Biochemist: This site on the PolC-type DNA polymerase III of a Thermoanaerobacterales bacterium mixes greasy side chains with charged and polar ones. How does a small helical binder cover the grease without stranding polar groups away from water?

The target sequence, possibly a single domain, is MGNLRRKGNEATANDKNMQTHLELALEAMFRGIGFNKVDLYTSEAGEWKIMPNQRLLPPFSALQGVGINAAEAIVEARKAGPFTSIEDLSIRSRANKTVIEVLKKHGCLDQLTETDQLTLF

The starting 65-residue minibinder is SNLSFEEAYEMADMLAFLVKESGFSKKLKLRYLRRIKKIALLHVKDKKKRKKIKKLMKKYMKEVN

The two are predicted to dock like this:
């Protein structure tokens, strides 16, 4: 019970961050402001971005399980050029398995192969 | 409003997924899903398209229950 309360308090901090992002997104949706999906190369680490045509781009840290430090590491890593694979992303950004799974779930990694190994074509 | 059906559907799907994957209580998740549904339907008048949004949100409500 005590560990659950302590873990609950830390989950509540993450829940408050998620709730802040959700409230912003719901207000934008109510006002008819469209969203882009979180994008590996254009999303910021912690700030929503106004895109052309006034659509909003969510930050990586709006995704549950991607903390600001992990988000910042992805943004920094991509400056060296496009990622060639999920393995390359993981190594260059130091993203752990949990962060990779979150990014996969949200469709951020759909164009990347798992590794840099050549396909048989 | 300025959202097309496609935009409203995609935004509802994205936000509902974020709610589903959150650490929120079941009660709070359902509250957000109802709110997402209501807001999405504000932008959509076509009966068939409204039904598609209702079906999407029903799916998420079942998943979080």
């Amino acid at each position: 019970m005590g560990n659950l309360r302590r873990k609950g308090n830390e989950a509540t901090a993450n829940d408050k961050n998620m709730q802040t992002h959700l409230e912003l997104a719901l207000e934008a949706m109510f006002r008819g402001i469209g969203f882009n999906k979180v994008d590996l190369y254009t999303s910021e680490a912690g700030e929503w971005k106004i895109m052309p045509n006034q659509r909003l781009l969510p930050p990586f840290s709006a995704l549950q399980g991607v903390g600001i430090n992990a988000a910042e590491a992805i943004v920094e890593a991509r400056k060296a050029g496009p990622f060639t694979s999920i393995e390359d992303l993981s190594i260059r950004s130091r993203a752990n398995k949990t962060v990779i799974e979150v990014l996969k779930k949200h469709g951020c990694l759909d164009q990347l192969t798992e590794t840099d190994q050549l396909t048989l074509f | 409003s300025n959202l097309s059906f496609e935009e409203a559907y995609e935004m509802a799907d994205m936000l509902a997924f974020l709610v589903k994957e959150s650490g929120f209580s079941k009660k709070l998740k359902l509250r957000y899903l109802r709110r997402i549904k209501k807001i999405a339907l504000l932008h959509v008048k076509d009966k068939k398209k409204r039904k598609k949004i209702k079906k999407l949100m029903k799916k998420y409500m079942k998943e979080v229950n």

Structural biologist: Every structure here, and every verdict on binding, is computed rather than measured.

Biochemist: Mutations are always the binder's. The first trial is M14H/F17I/F24H. M14 touches target F35 and P58, F17 target K105 and H106, and F24 target D15, M18, Q19 and L22. Is predicted binding better?

Structural biologist: No, it's worse. H24 hardly reaches those partners, I17 loses target K105, and H14 trades P58 for K37. Reduced nonpolar coverage is a plausible cause.

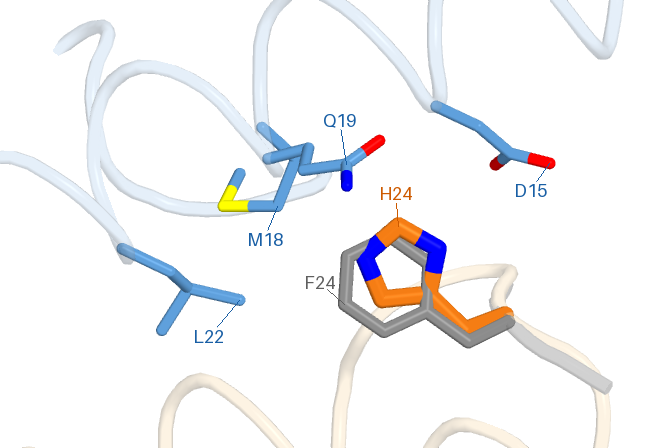
F24H near target D15, M18, Q19 and L22, with the old side chain gray, the new orange and target residues blue. The close-ups each come from a single predicted structure, whose polar contacts are dashed; only those that persist from model to model count as bonds in the text.

Biochemist: L15 rests on target A25, L26 and F35, and L18 on target M18, L63 and H106, while A40 grazes target M29. Explain what L15A/L18M/A40W does.

Structural biologist: It impairs predicted binding. A15 and W40 meet target M29, and the new methionine meets only target H21. Losing both leucines' packing probably outweighs the additions.

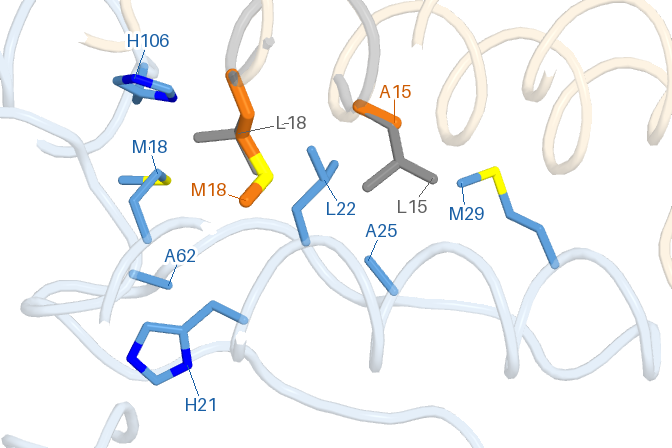
L15A and L18M near target M18, H21, A25 and M29.

Biochemist: M11 covers target M29, G34 and F35, and F17 target K105 and H106. What affinity change is expected for M11R/F17H?

Structural biologist: A decrease. R11 keeps its neighbors but brings positive charge near target R55, which may repel it. H17 shifts to target Q64.

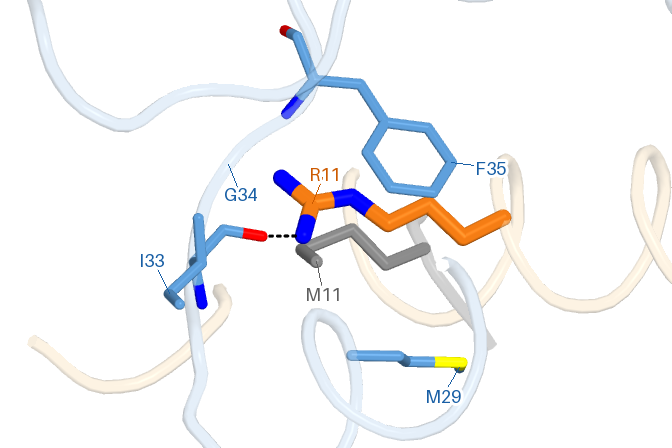
M11R near target M29, G34 and F35.

Biochemist: V19 touches target L22, and G23 skims target D15 and Q64. Might V19Y/G23Y be expected to bind more poorly?

Structural biologist: Yes, poorer binding is expected. Y19 adds target L26 and Y23 meets target Q64, but binder Y32 loses target L22. Perhaps the rings crowd existing packing.

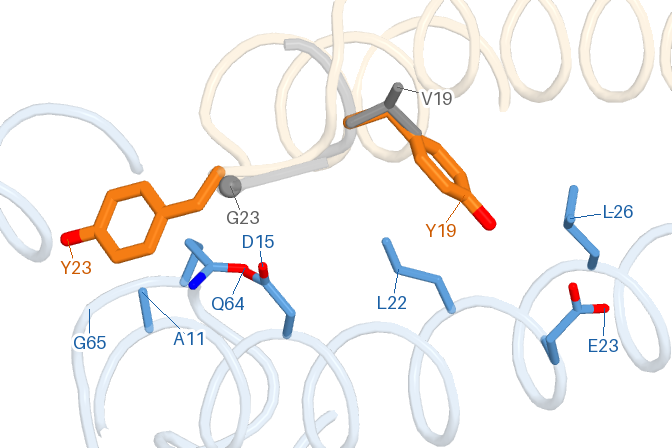
G23Y and V19Y near target D15, L22, L26 and Q64.

Biochemist: M11I/A12S alters that methionine and an alanine scarcely touching target M29. Is predicted binding better?

Structural biologist: Not better; about the same. I11 still covers target M29 and F35, which apparently suffices, and S12 stays peripheral.

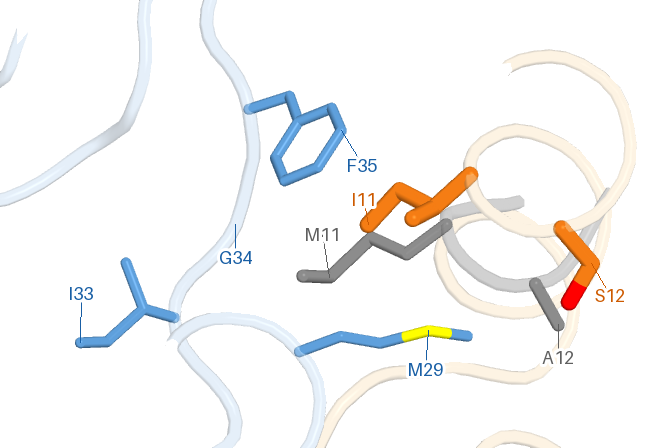
M11I and A12S near target M29 and F35.

Biochemist: M14 sits on target F35 and P58. R35 pairs with target E23 and touches L26, and H43 hydrogen-bonds to target M29's backbone. What does M14L/R35L/H43N do?

Structural biologist: It weakens modelled binding. The salt bridge and hydrogen bond vanish, and L14 exchanges target P58 for K37. Any of these could contribute.

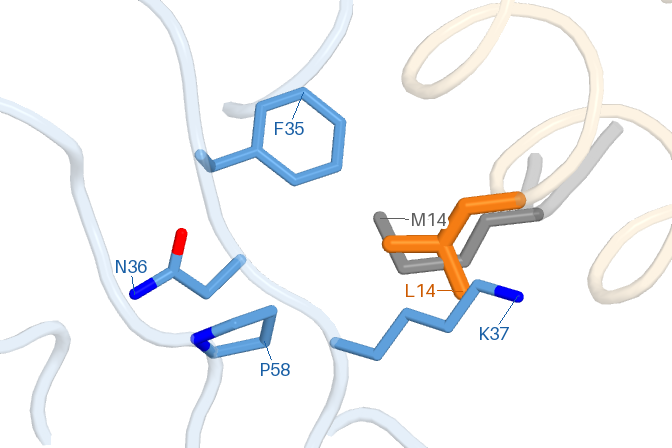
M14L near target F35, K37 and P58.

Biochemist: F17L/F24Y/R35F changes the rings on target K105 and H106 and around target M18, plus the arginine paired with target E23. What is the expected affinity change?

Structural biologist: It falls. L17 keeps its partners, but Y24 and F35 make little contact. Losing the salt bridge and position 24's packing seems the likely cost.

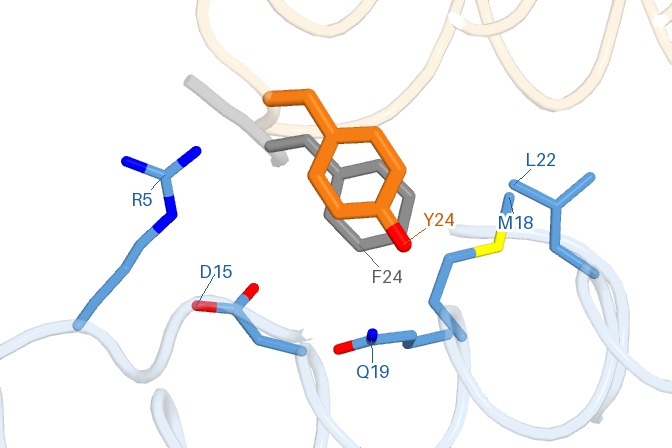
F24Y near target D15, M18, Q19 and L22.

Biochemist: Might M14F alone, replacing the methionine on target F35 and P58, bind more poorly?

Structural biologist: No, predicted binding is similar. The ring keeps both and adds target L63 and H106. Binder L18 already covers those, which may limit the benefit.

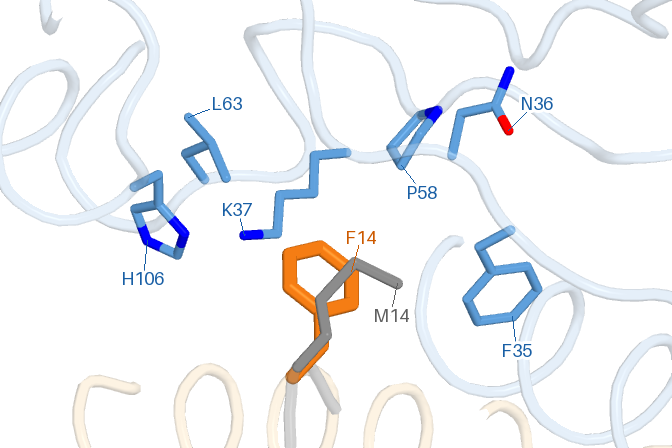
M14F near target F35, P58, L63 and H106.

Biochemist: A8 only brushes target M29. Is modelled binding better after A8L?

Structural biologist: It's essentially unchanged. L8 settles on target M29, but binder L15 and R35 leave target L26, possibly cancelling the gain.

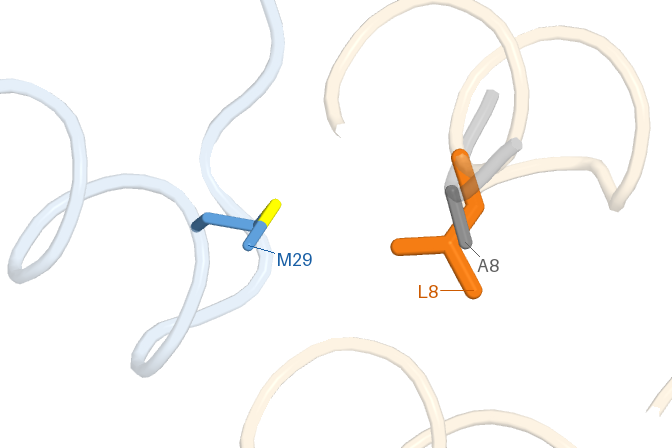
A8L near target M29, with the old binder overlaid on the new pose.

Biochemist: R35 engages target E23 and L26, and A40 lies at the fringe of target M29. Explain the effect of R35Q/A40K.

Structural biologist: It greatly impairs predicted binding. K40 reaches target M29, but neutral Q35 loses the salt bridge. Every R35 replacement so far accompanies a decline, suggesting its charge matters, though none comes alone.

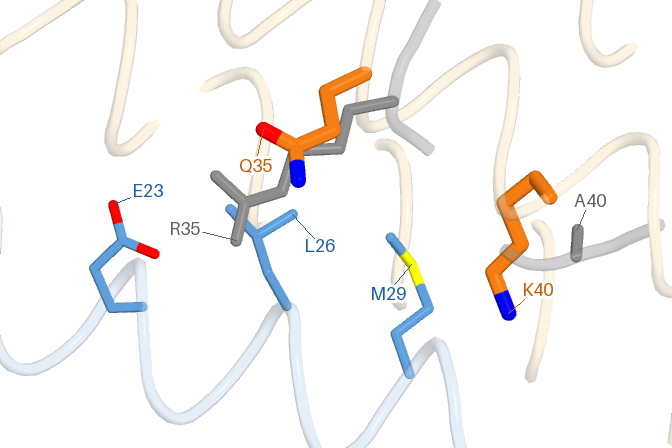
R35Q and A40K near target E23, L26 and M29.

Biochemist: L18 contacts target M18, L63 and H106, while L28 hardly meets target Q19. What affinity change is expected for L18N/L28K?

Structural biologist: An increase, so this becomes the current lead. N18 hydrogen-bonds to target W48 and the S61 backbone, and K28 to target Q19. Both seem to satisfy polar groups that leucine cannot, though their contributions aren't separable.

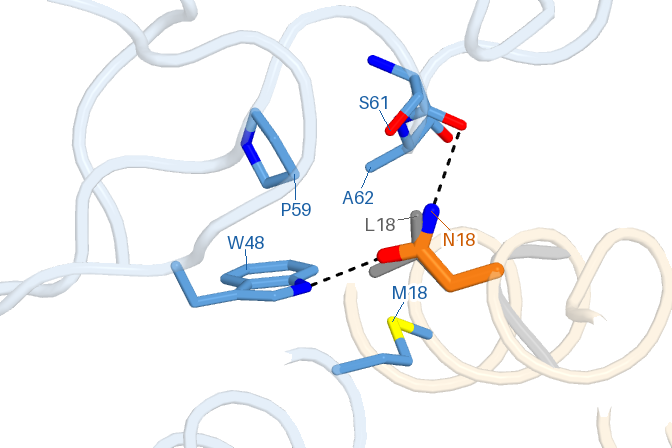
L18N near target M18, W48 and S61, with the old binder overlaid on the new pose.

Biochemist: In that lead, A12 skims target M29, M14 touches target F35, W48, P58 and A62, and N18 makes those hydrogen bonds. Might A12W/M14V/N18Y bind more poorly?

Structural biologist: Yes, far poorer binding is expected. No reliable bound arrangement emerges, so contacts can't explain it. The large rings may simply not fit.

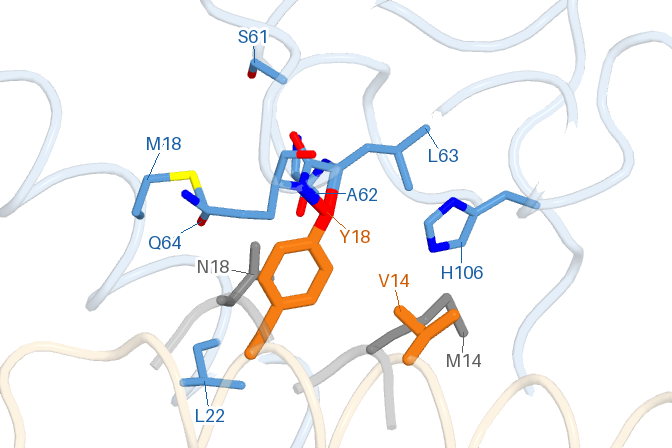
N18Y and M14V near target M18, S61, A62 and L63.

Biochemist: A8 is still marginal to target M29. Is predicted binding better with A8P?

Structural biologist: No, worse. P8 remains marginal, but binder N18 loses its bond to target W48. Proline lacks a backbone NH and may distort the first helix.

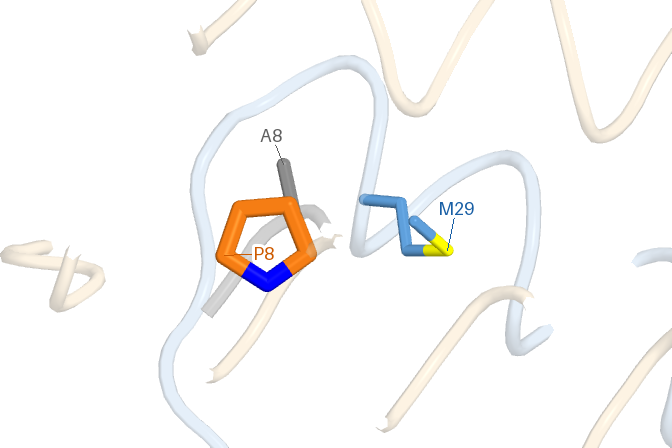
A8P near target M29.

Biochemist: D13 grazes target Q64, F17 now lies along target S61 through Q64, and I39 covers target L26, M29 and F30. What does D13Q/F17Y/I39Y do?

Structural biologist: It enhances predicted binding, and all three mutations join the current lead. Q13 hydrogen-bonds to target Q64, Y17 to the backbone of target G65 and V66, and Y39 keeps isoleucine's partners. Adding hydrogen bonds while preserving packing probably helps.

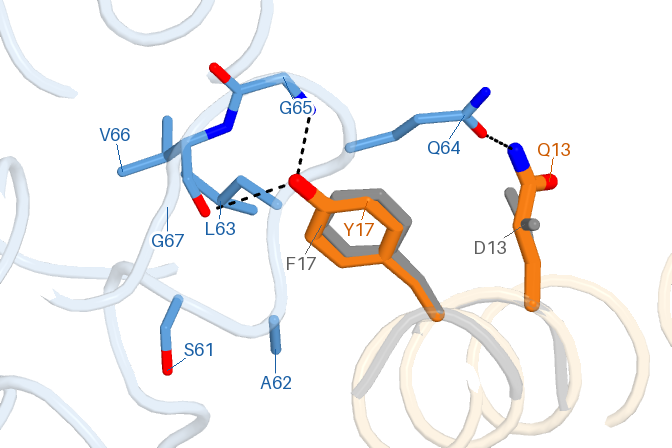
F17Y and D13Q near target Q64, G65 and V66.

Biochemist: N18 bonds to target W48 and S61, and Y39 covers target L26, M29 and F30. What affinity change is expected for N18D/Y39Q?

Structural biologist: A large decrease. D18 keeps target W48 but loses the S61 bond, perhaps because aspartate can't donate to a carbonyl. Q39 loses target L26, and binder E7's salt bridge also breaks.

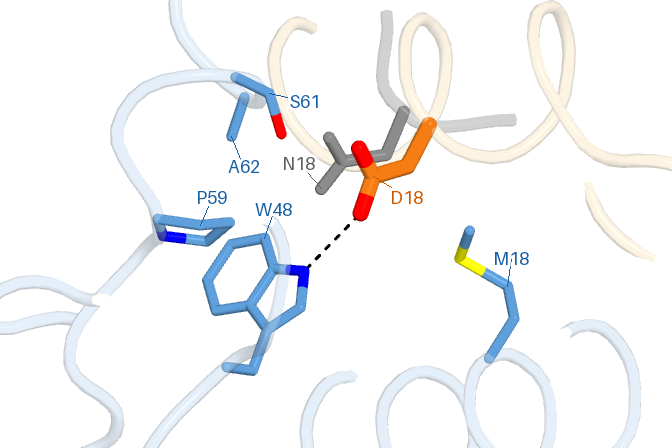
N18D near target M18, W48 and S61.

Biochemist: That bridge is to target R55. Might E7F bind more poorly?

Structural biologist: Yes, that's the prediction. F7 lies against target R55, but a ring presumably can't replace the charge pairing.

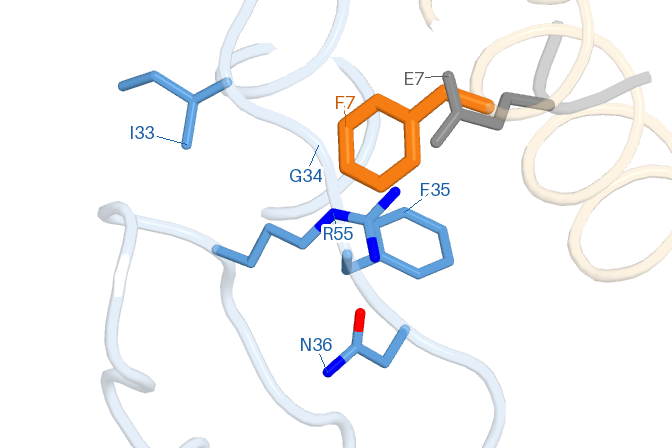
E7F near target F35 and R55.

Biochemist: Y17 packs and hydrogen-bonds along target S61 through V66, and L42 touches target F30. Is modelled binding better after Y17E/L42I?

Structural biologist: No, far worse. I42 retains target F30, whereas E17 keeps only target A62 and Q64 and loses the backbone bonds, making it the likelier cause.

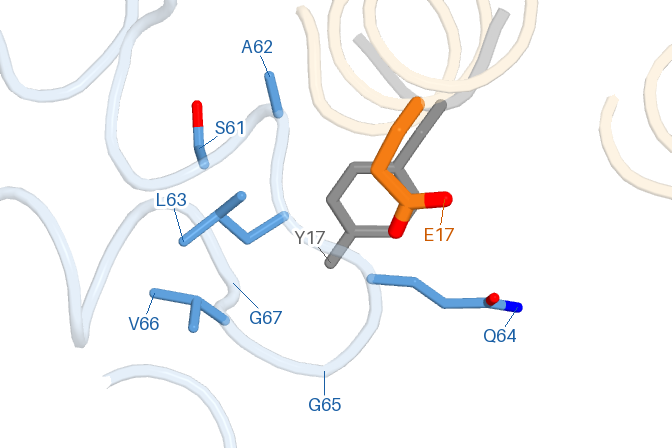
Y17E near target A62, Q64, G65 and V66.

Biochemist: In the current lead, M14 touches target F35, W48, P58 and A62. Explain what M14F does here.

Structural biologist: It strengthens predicted binding and is kept. F14 covers target F35, P58, L63 and H106, just as when it made no difference. With binder L18 gone, the ring plausibly takes over its packing on the last two.

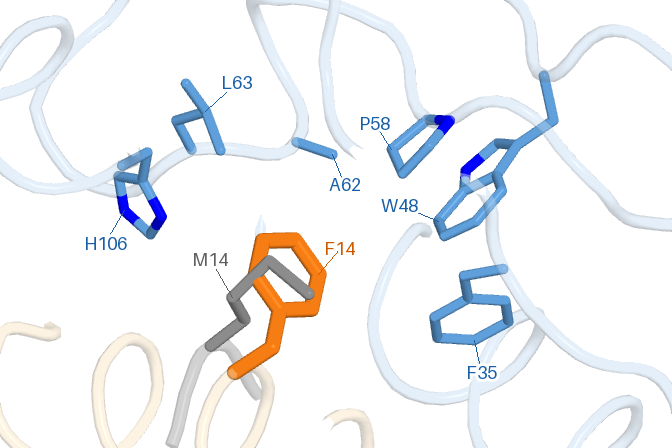
M14F near target F35, P58, L63 and H106.

Biochemist: Which design is best overall?

Structural biologist: The one carrying D13Q/M14F/F17Y/L18N/L28K/I39Y, predicted to bind far better than the start.

Its sequence is SNLSFEEAYEMAQFLAYNVKESGFSKKKKLRYLRRIKKYALLHVKDKKKRKKIKKLMKKYMKEVN

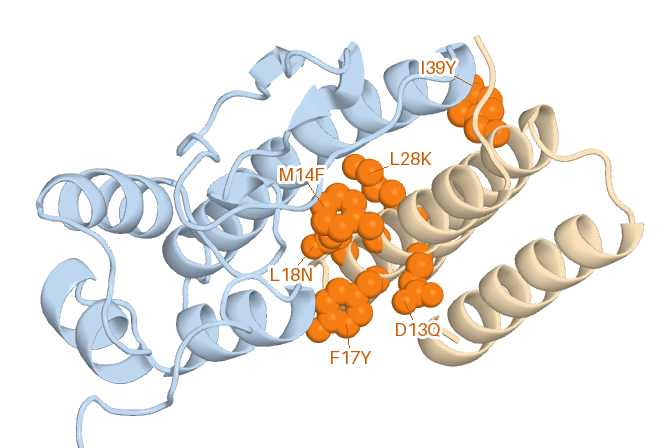
The final complex, with the target pale blue, the binder pale orange and the mutated side chains as orange spheres.

Biochemist: So what does this target want?

Structural biologist: The predictions favor nonpolar binder residues at 11, 14 and 15 around target F35, with phenylalanine at 14 once 18 is asparagine. They favor F24 against target M18 and L22, and Y39 and L42 over target F30.

Around that core, they favor E7 opposite target R55, R35 and Y32 opposite target E23, K28 at target Q19, and H43 at target M29's backbone. Tyrosine at 17 and asparagine at 18 are favored too, though their partners vary: in the final model, Y17 rests on target K105 and H106, and N18 bonds to target Q64's backbone.

They disfavor proline at 8 and losing E7's charge. From combined mutations, and so less certainly, they also disfavor positive charge at 11, acids at 17 or 18, tyrosines at 19 and 23, and replacing F24 or R35.